# Substitutions in a nanobody designed against a Pseudomonas DUF2513 protein

The target is a DUF2513 domain-containing protein from Pseudomonas, possibly a single domain of it: MKRDNKLVFDVLAFIESTDTTYGPTLSEVLQAICSQRGVREGGDAEEVLIDRIIYHLDILETGNLVTQSADDMCDNDPEQIYYQLTWTGHDQLDALRMAGGFR

The binder is a nanobody (VHH), with this starting sequence: QVQLQESGGGLVQAGGSLRLSCAASGNIFNTLREGWYRQAPGKERELVAGIYSSGSTSYADSVKGRFTISRDNAKNTVYLQMNSLKPEDTAVYYCAVSNIERQGPLSLKRYWGQGTQVTVSS

Modelled complex:
């Protein structure tokens, strides 16, 4: 799966926009991005987008742009997995806004 | 690893009502979304109604206002209340769950029930 800079921007921007200290849950990220993209719920396009969002969250974490927080007993519960931007994640989001014209 | 059992299907006259149930067993604490899908002969399977772990619901345009999805967390059971049924609603109805699974990275995995027939006669 190829990295998608528009999707990276949308995910980082959503995490930044969340008004909590611990960030949004996995479920909240998935629902927000799917809603923003206007994909038909339950259709093949939504399922593909969810897989892509999950992939991008994983590589954003391994790239140290976000941190994933979960209790070991809840580490696959989409309501108990949280995401926060790192300092570098904020810098990358700012760079994408300046270079790409994303809004 | 997750098993789903649908019930409540059958034959009903147009304008009637049915309530479908989907009982889940196995590891279900990692569910992202549960849903009802249907497939009529010669057609593709389509989402009818879905409910996210957050409680948010969604419906196909063709069933809005007539069908209601709900969840009983104590029984691990999802329901589809179908009112004002039409012959066009005739299909095999499938329950599905989408779970978040971790094998190092996270992934989405979908599990399907065997289906229950709903037949709406005029």

The site spans helical target residues (including L26, S27, L30, Q31, E46, E47 and I50), strand residues (including Q68 and I81), and the loop segments R40–G42 and D75–E79. It mixes acidic side chains with small nonpolar patches, and all three CDRs of the binder reach it. Numbering is sequential along each chain, not an antibody scheme. All structures and binding outcomes here are computed predictions, not measurements.

## 1. F29S and N30G

Together, the CDR1 substitutions F29S and N30G are predicted to strengthen binding greatly. Both original residues rest against target N76. Serine now hydrogen-bonds to it, glycine only grazes the loop, and the backbone of binder I100 gains its own bond to N76. Smaller residues may let this polar side chain find partners. Both substitutions are carried forward.

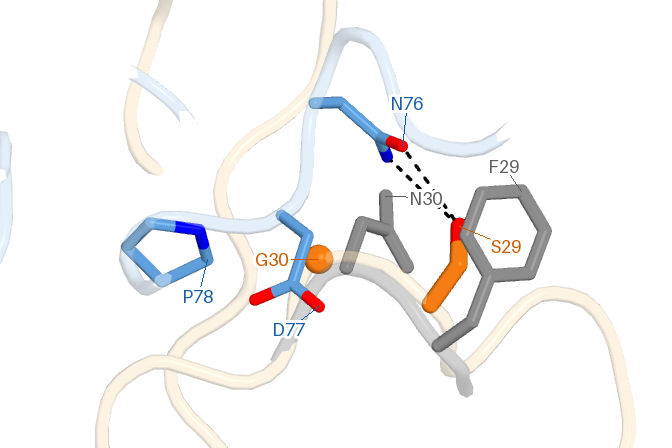
F29S and N30G beside target N76, D77 and P78, with old side chains gray, new ones orange and target residues blue. Throughout, dashed lines are the polar contacts of just the one model drawn; a bond that most other predictions lack is treated as absent in the text.

## 2. R33W and Y52K

The calculation strongly disfavors R33W with Y52K. In CDR1, R33 only brushes the target, and tryptophan finds no lasting partner. In CDR2, Y52 lies against target Q31 and hydrogen-bonds to E46, whereas lysine pairs with target E61 in a shifted pose. The new salt bridge apparently cannot offset what is lost, including the bond from binder S53 to target E79.

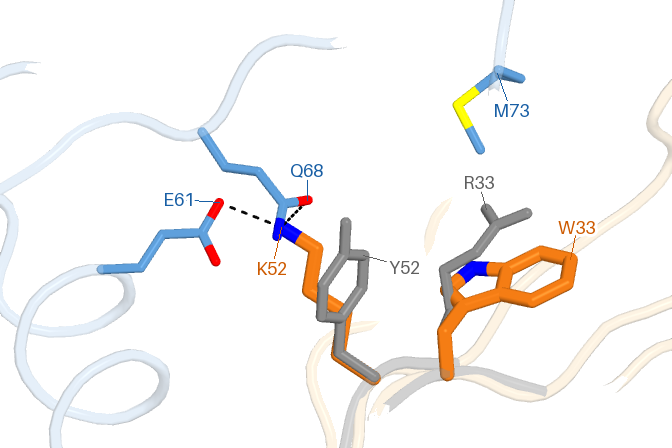
Y52K and R33W near target E61, Q68 and M73, with the old binder overlaid on the new pose.

## 3. N27I and Y52R

N27I with Y52R is predicted to be about neutral. Binder position 27 goes from grazing target N76 to having no consistent contact. R52 gives up the tyrosine's partners, lying against target D58 and forming a salt bridge with E61. The nanobody docks differently, perhaps drawn to these acids, and the best design so far stands.

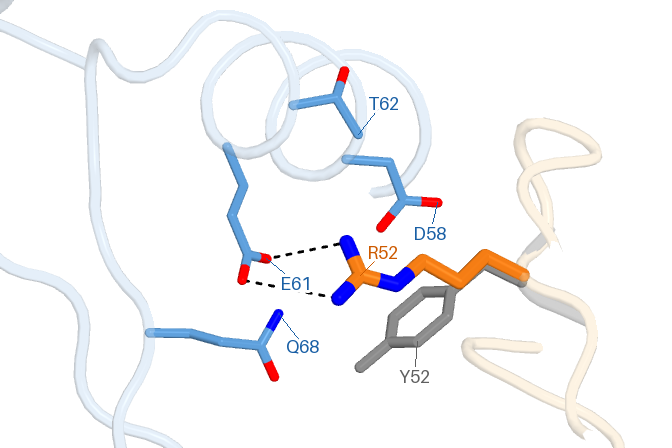
Y52R with target D58, E61, T62 and Q68, the old binder superposed on the new pose.

## 4. G30P and L108M

This mutant, G30P with L108M, is predicted to weaken binding. Proline sits more closely against target N76 and D77, and methionine in CDR3 adds target E47 to leucine's contact with I50. However, binder S29 and I100 lose their hydrogen bonds to N76. Proline's rigid backbone may disturb that arrangement.

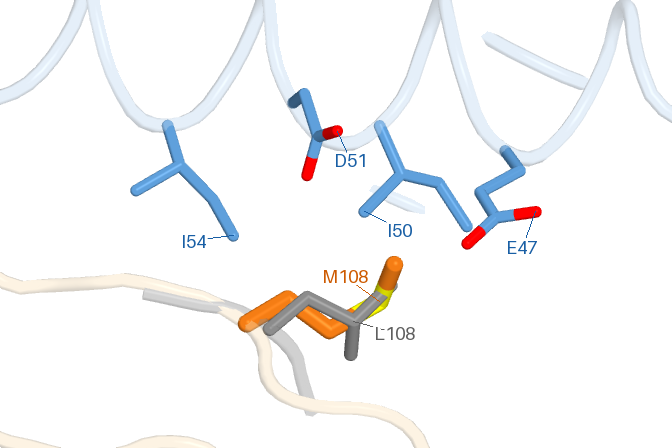
L108M beside target E47, I50, D51 and I54.

## 5. G30Q and T31F

G30Q and T31F in CDR1 are together predicted to be highly deleterious. Glutamine leans on target N76, while phenylalanine, like threonine before it, scarcely reaches target P78. Binder L32 even gains contact with target I50. The contacts do not explain the penalty, although the added bulk could strain CDR1.

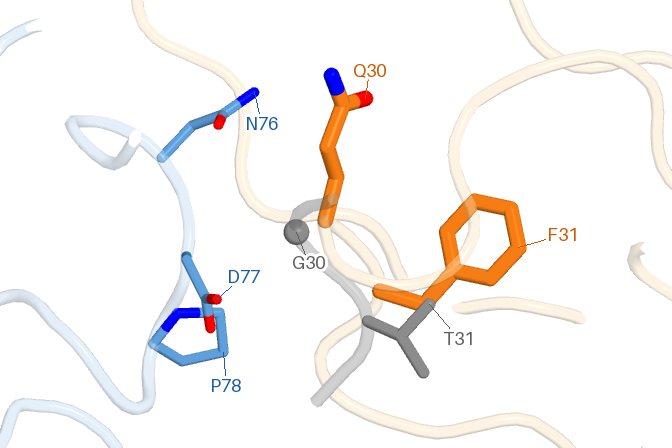
G30Q and T31F next to target N76, D77 and P78.

## 6. L32Y and R33L

The calculation favors L32Y with R33L. Tyrosine keeps leucine's contacts with target S27, L30 and P78 and extends to Q31 and I50, suggesting that a broad ring suits this partly polar surface. L33 settles against target G42, and binder Y52 gains contact with target R40 and E46 and a bond to the G42 backbone. Although binder S58 loses a hydrogen bond to target E41, this mutant becomes the best design so far.

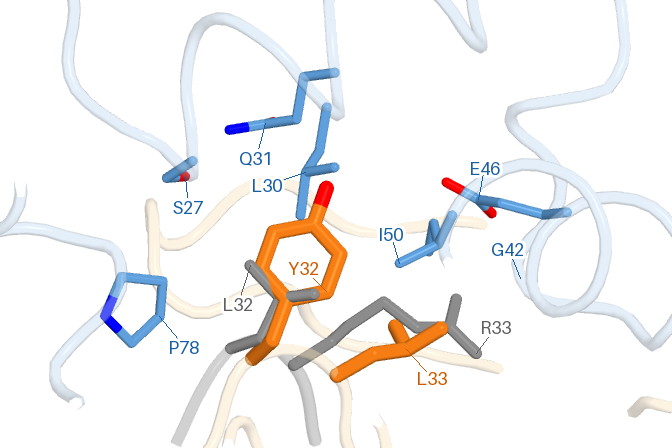
L32Y and R33L among target S27, L30, Q31, G42, E46, I50 and P78.

## 7. Y52H and I100P

Combining Y52H with I100P is predicted to weaken binding severely. Beforehand, Y52 bonds to target G42 and E46, while I100 in CDR3 covers target L26 and P78 and bonds through its backbone to N76. The mutant cannot be placed reliably, so its contacts are unknown. Histidine's shorter reach and proline's lack of a backbone NH are both plausible liabilities.

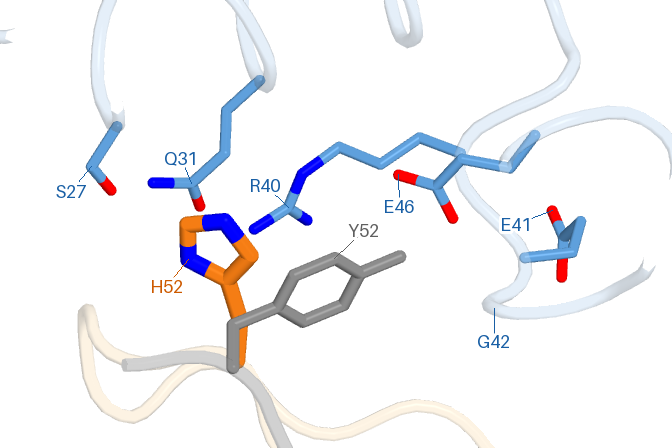
Y52H overlaid on the earlier pose, near target S27, Q31, R40, E41, G42 and E46.

## 8. N27Y and Y32E

N27Y with Y32E is strongly disfavored by the calculation. Binder position 27 stays out of regular contact. Glutamate at 32 retains target L30 and P78 but loses the ring's contacts with S27, Q31 and I50. Binder S53 gains a hydrogen bond, while Y37 and S54 lose theirs. A carboxylate is probably a poor cover for nonpolar residues on an already acidic surface.

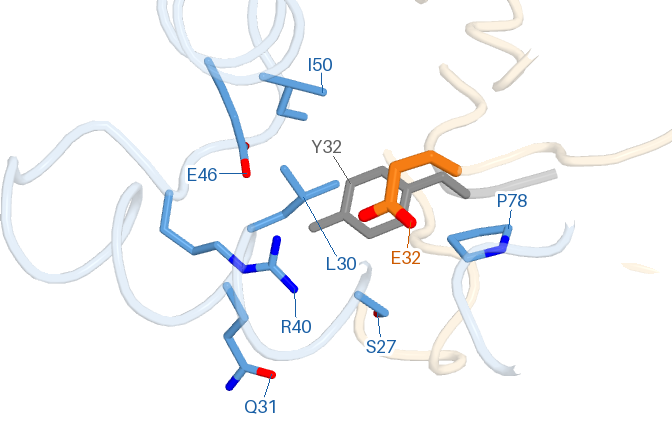
Y32E with target S27, L30, Q31, R40, E46, I50 and P78.

## 9. S98R and R102D

For S98R and R102D, both in CDR3, the prediction is much weaker binding. S98 originally hydrogen-bonds to target E47, and R102 bonds to target Q68 and holds D75 through both a salt bridge and its backbone. No dependable model of the mutant complex emerges. Aspartate could repel D75, and arginine may be too large at 98, but the effects cannot be separated.

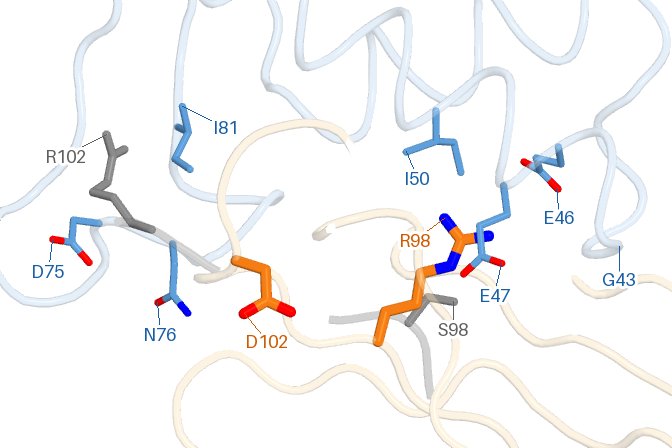
R102D and S98R superposed on the earlier pose, with target G43, E46, E47, I50, D75, N76 and I81.

## 10. Y52D and E101Q

Y52D with E101Q is predicted to be deleterious. Aspartate hydrogen-bonds to target Q31 but abandons the tyrosine's contacts with R40, G42 and E46, and binder L33 and L47 also leave G42. Position 101 in CDR3 loses only a marginal contact with target N76. The likelier cause is thus a short acid replacing a ring beside an acidic loop.

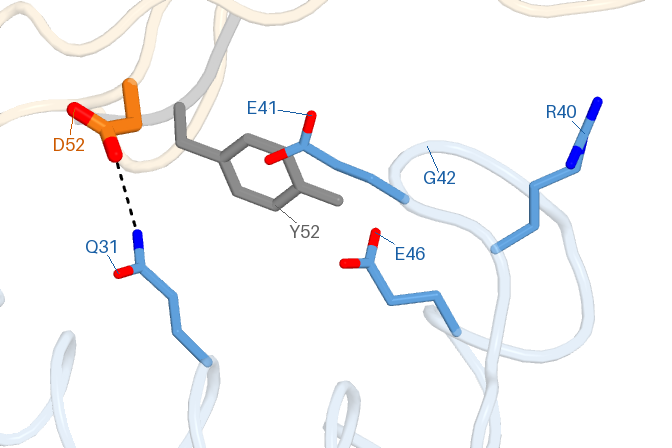
Y52D near target Q31, R40, E41, G42 and E46.

## 11. Y32F and I100L

The substitutions Y32F and I100L are predicted to weaken binding sharply. Phenylalanine keeps all of tyrosine's partners. Leucine retains target N76 and P78 but loses L26, binder L106 moves from target I81 to N76, and binder S58 loses its backbone bond partner at target E41. Isoleucine's branching may fit better here, though the missing tyrosine hydroxyl could also matter.

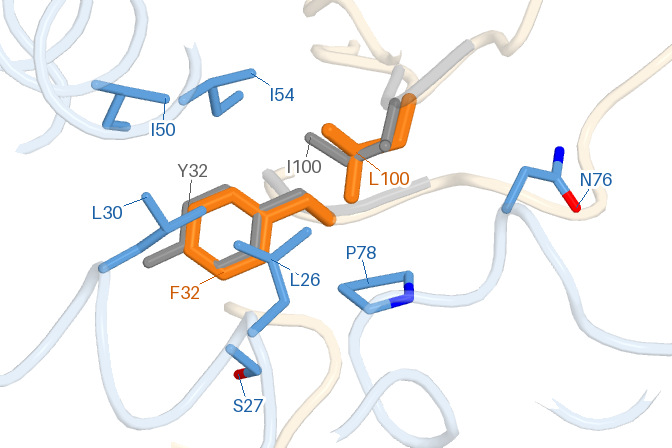
Y32F and I100L with target L26, S27, L30, I50, I54, N76 and P78.

## 12. S53R and S58Y

The CDR2 pair S53R and S58Y is disfavored by the calculation. The serines hydrogen-bond to target E79 and the E41 backbone, respectively. Their replacements touch the same residues without those bonds, although R53 forms a salt bridge with target D77. Binder S54 and S56 also lose hydrogen bonds, suggesting that small polar residues let this loop sit close.

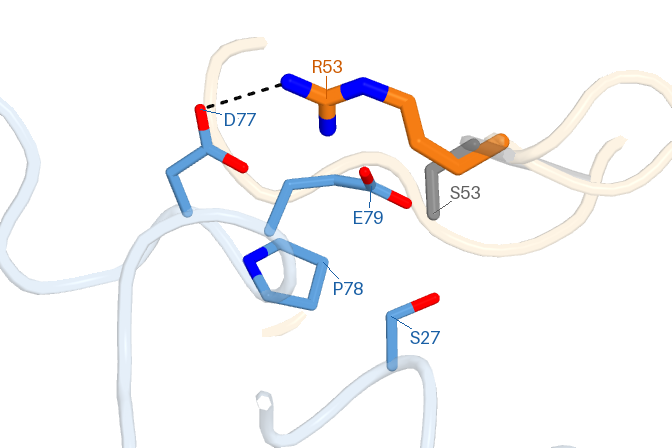
S53R beside target S27, D77, P78 and E79.

## 13. G30N and S54N

Weaker binding is predicted for G30N with S54N. The restored asparagine at 30 again rests on target N76, and binder S29 and I100 lose their bonds to it, as they do with proline. In CDR2, N54 keeps serine's backbone bond to target E79 but not its bond to Q31. Either change could contribute, but the pattern suggests that glycine helps organize the contacts around N76.

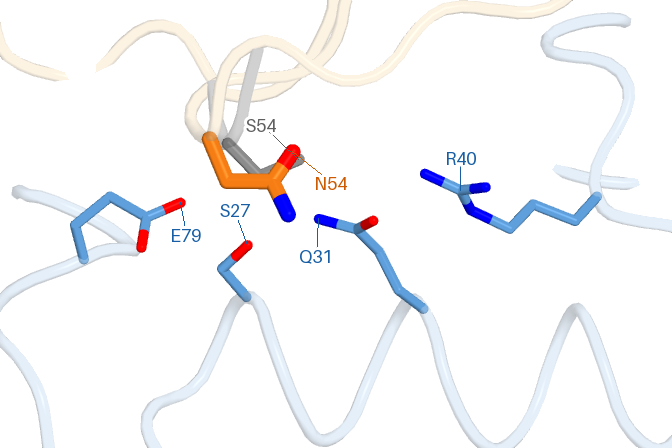
S54N near target S27, Q31, R40 and E79.

## 14. Y32R and Y52V

Y32R with Y52V is predicted to be very deleterious. The nanobody adopts another pose, in which R32 bonds to the target's E47 backbone and pairs with D51, while V52 lies against target I54 and Y55. Neither keeps its tyrosine's partners, so the rings may help hold the earlier orientation.

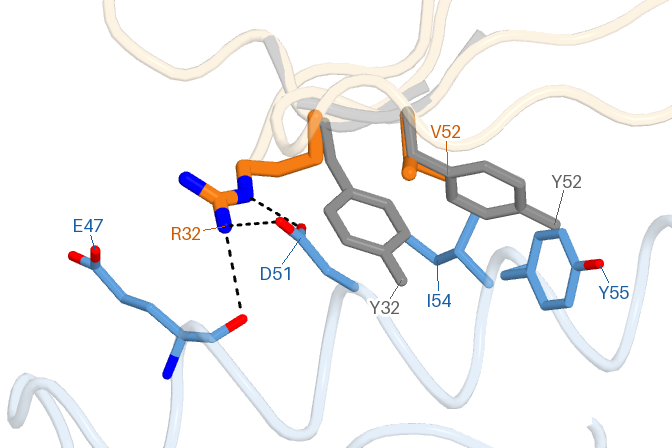
Y32R and Y52V with target E47, D51, I54 and Y55, the old binder overlaid on the new pose.

## 15. S54E and L108Y

The calculation weighs heavily against S54E with L108Y. Glutamate loses serine's bonds to target Q31 and E79, plausibly through repulsion by E79. Tyrosine meets target E47 and I50 just as leucine does. Farther away, binder L33 and S58 detach from target G42 and E41.

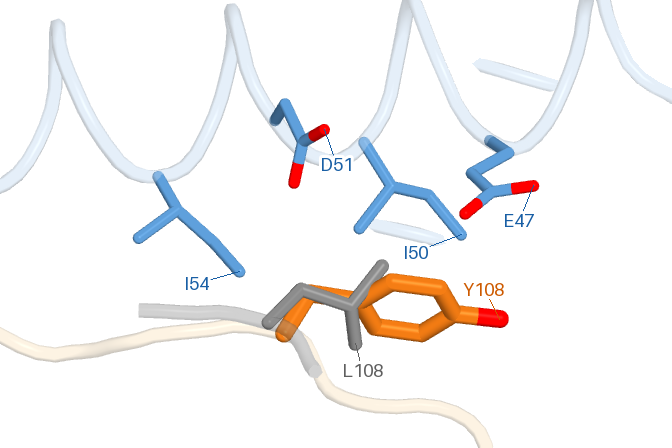
L108Y next to target E47, I50, D51 and I54.

## 16. L33R and R110K

L33R with R110K is predicted to be beneficial. The restored R33 replaces leucine's contact at target G42 with salt bridges to E41 and E46, and binder Y52 now bonds to E41. In CDR3, lysine gives up arginine's salt bridges with target D44 and E47, and binder Y32 loses target I50. Positive charge may be more useful at 33 than at 110, though neither change is tested alone. Both substitutions are kept.

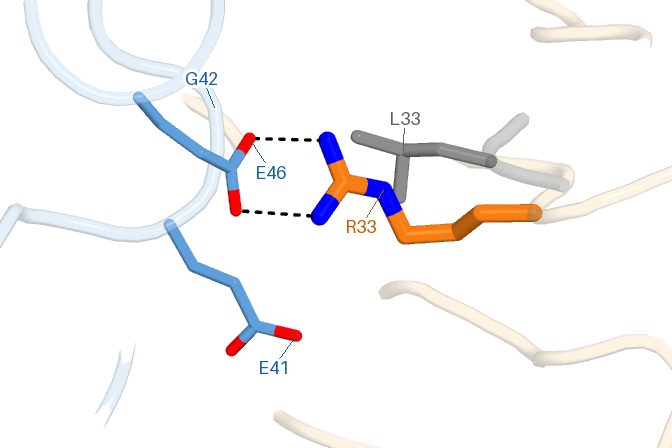
L33R with target E41, G42 and E46.

## The final design and what the target favors

Mutant 16 is the best design overall: QVQLQESGGGLVQAGGSLRLSCAASGNISGTYREGWYRQAPGKERELVAGIYSSGSTSYADSVKGRFTISRDNAKNTVYLQMNSLKPEDTAVYYCAVSNIERQGPLSLKKYWGQGTQVTVSS

It differs from the start by F29S, N30G, L32Y and R110K. Its interface is modelled with confidence, and its predicted binding is much stronger.

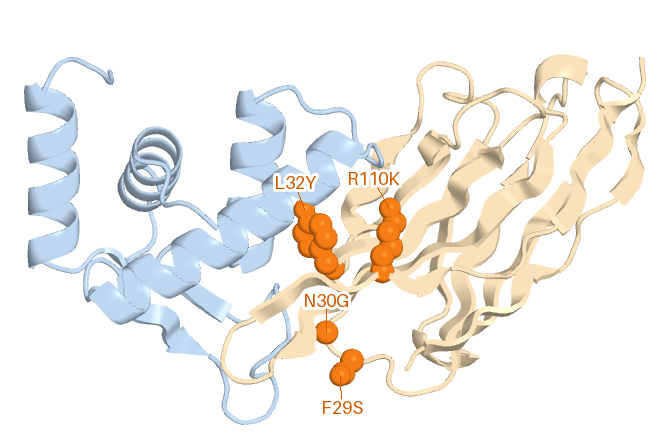
The final complex, with the target pale blue, the binder pale orange and side chains that differ from the start as orange spheres.

Because substitutions come in pairs, preferences at single positions are inferences. At the target's D75–E79 loop, the predictions favor a small hydrogen-bonding residue at binder 29, glycine at 30, isoleucine at 100 to cover target L26 and P78, and arginine at 102 to engage target D75 and Q68. Tyrosine at binder 32 suits the helical patch of target S27, L30 and Q31, while leucines at binder 106 and 108 cover target I81 and I50. The acidic region around target E41 and E46 is matched by binder R33 and Y52, with small serines at binder 53, 54 and 58.

The predictions generally disfavor larger residues at binder 30 or in place of those serines, acids at 32, 52, 54 or 102, and removal of either tyrosine, although Y52R is tolerated in a different pose. Even on this acidic target, a new salt bridge is no guarantee of better predicted binding when it displaces existing hydrogen bonds and close packing.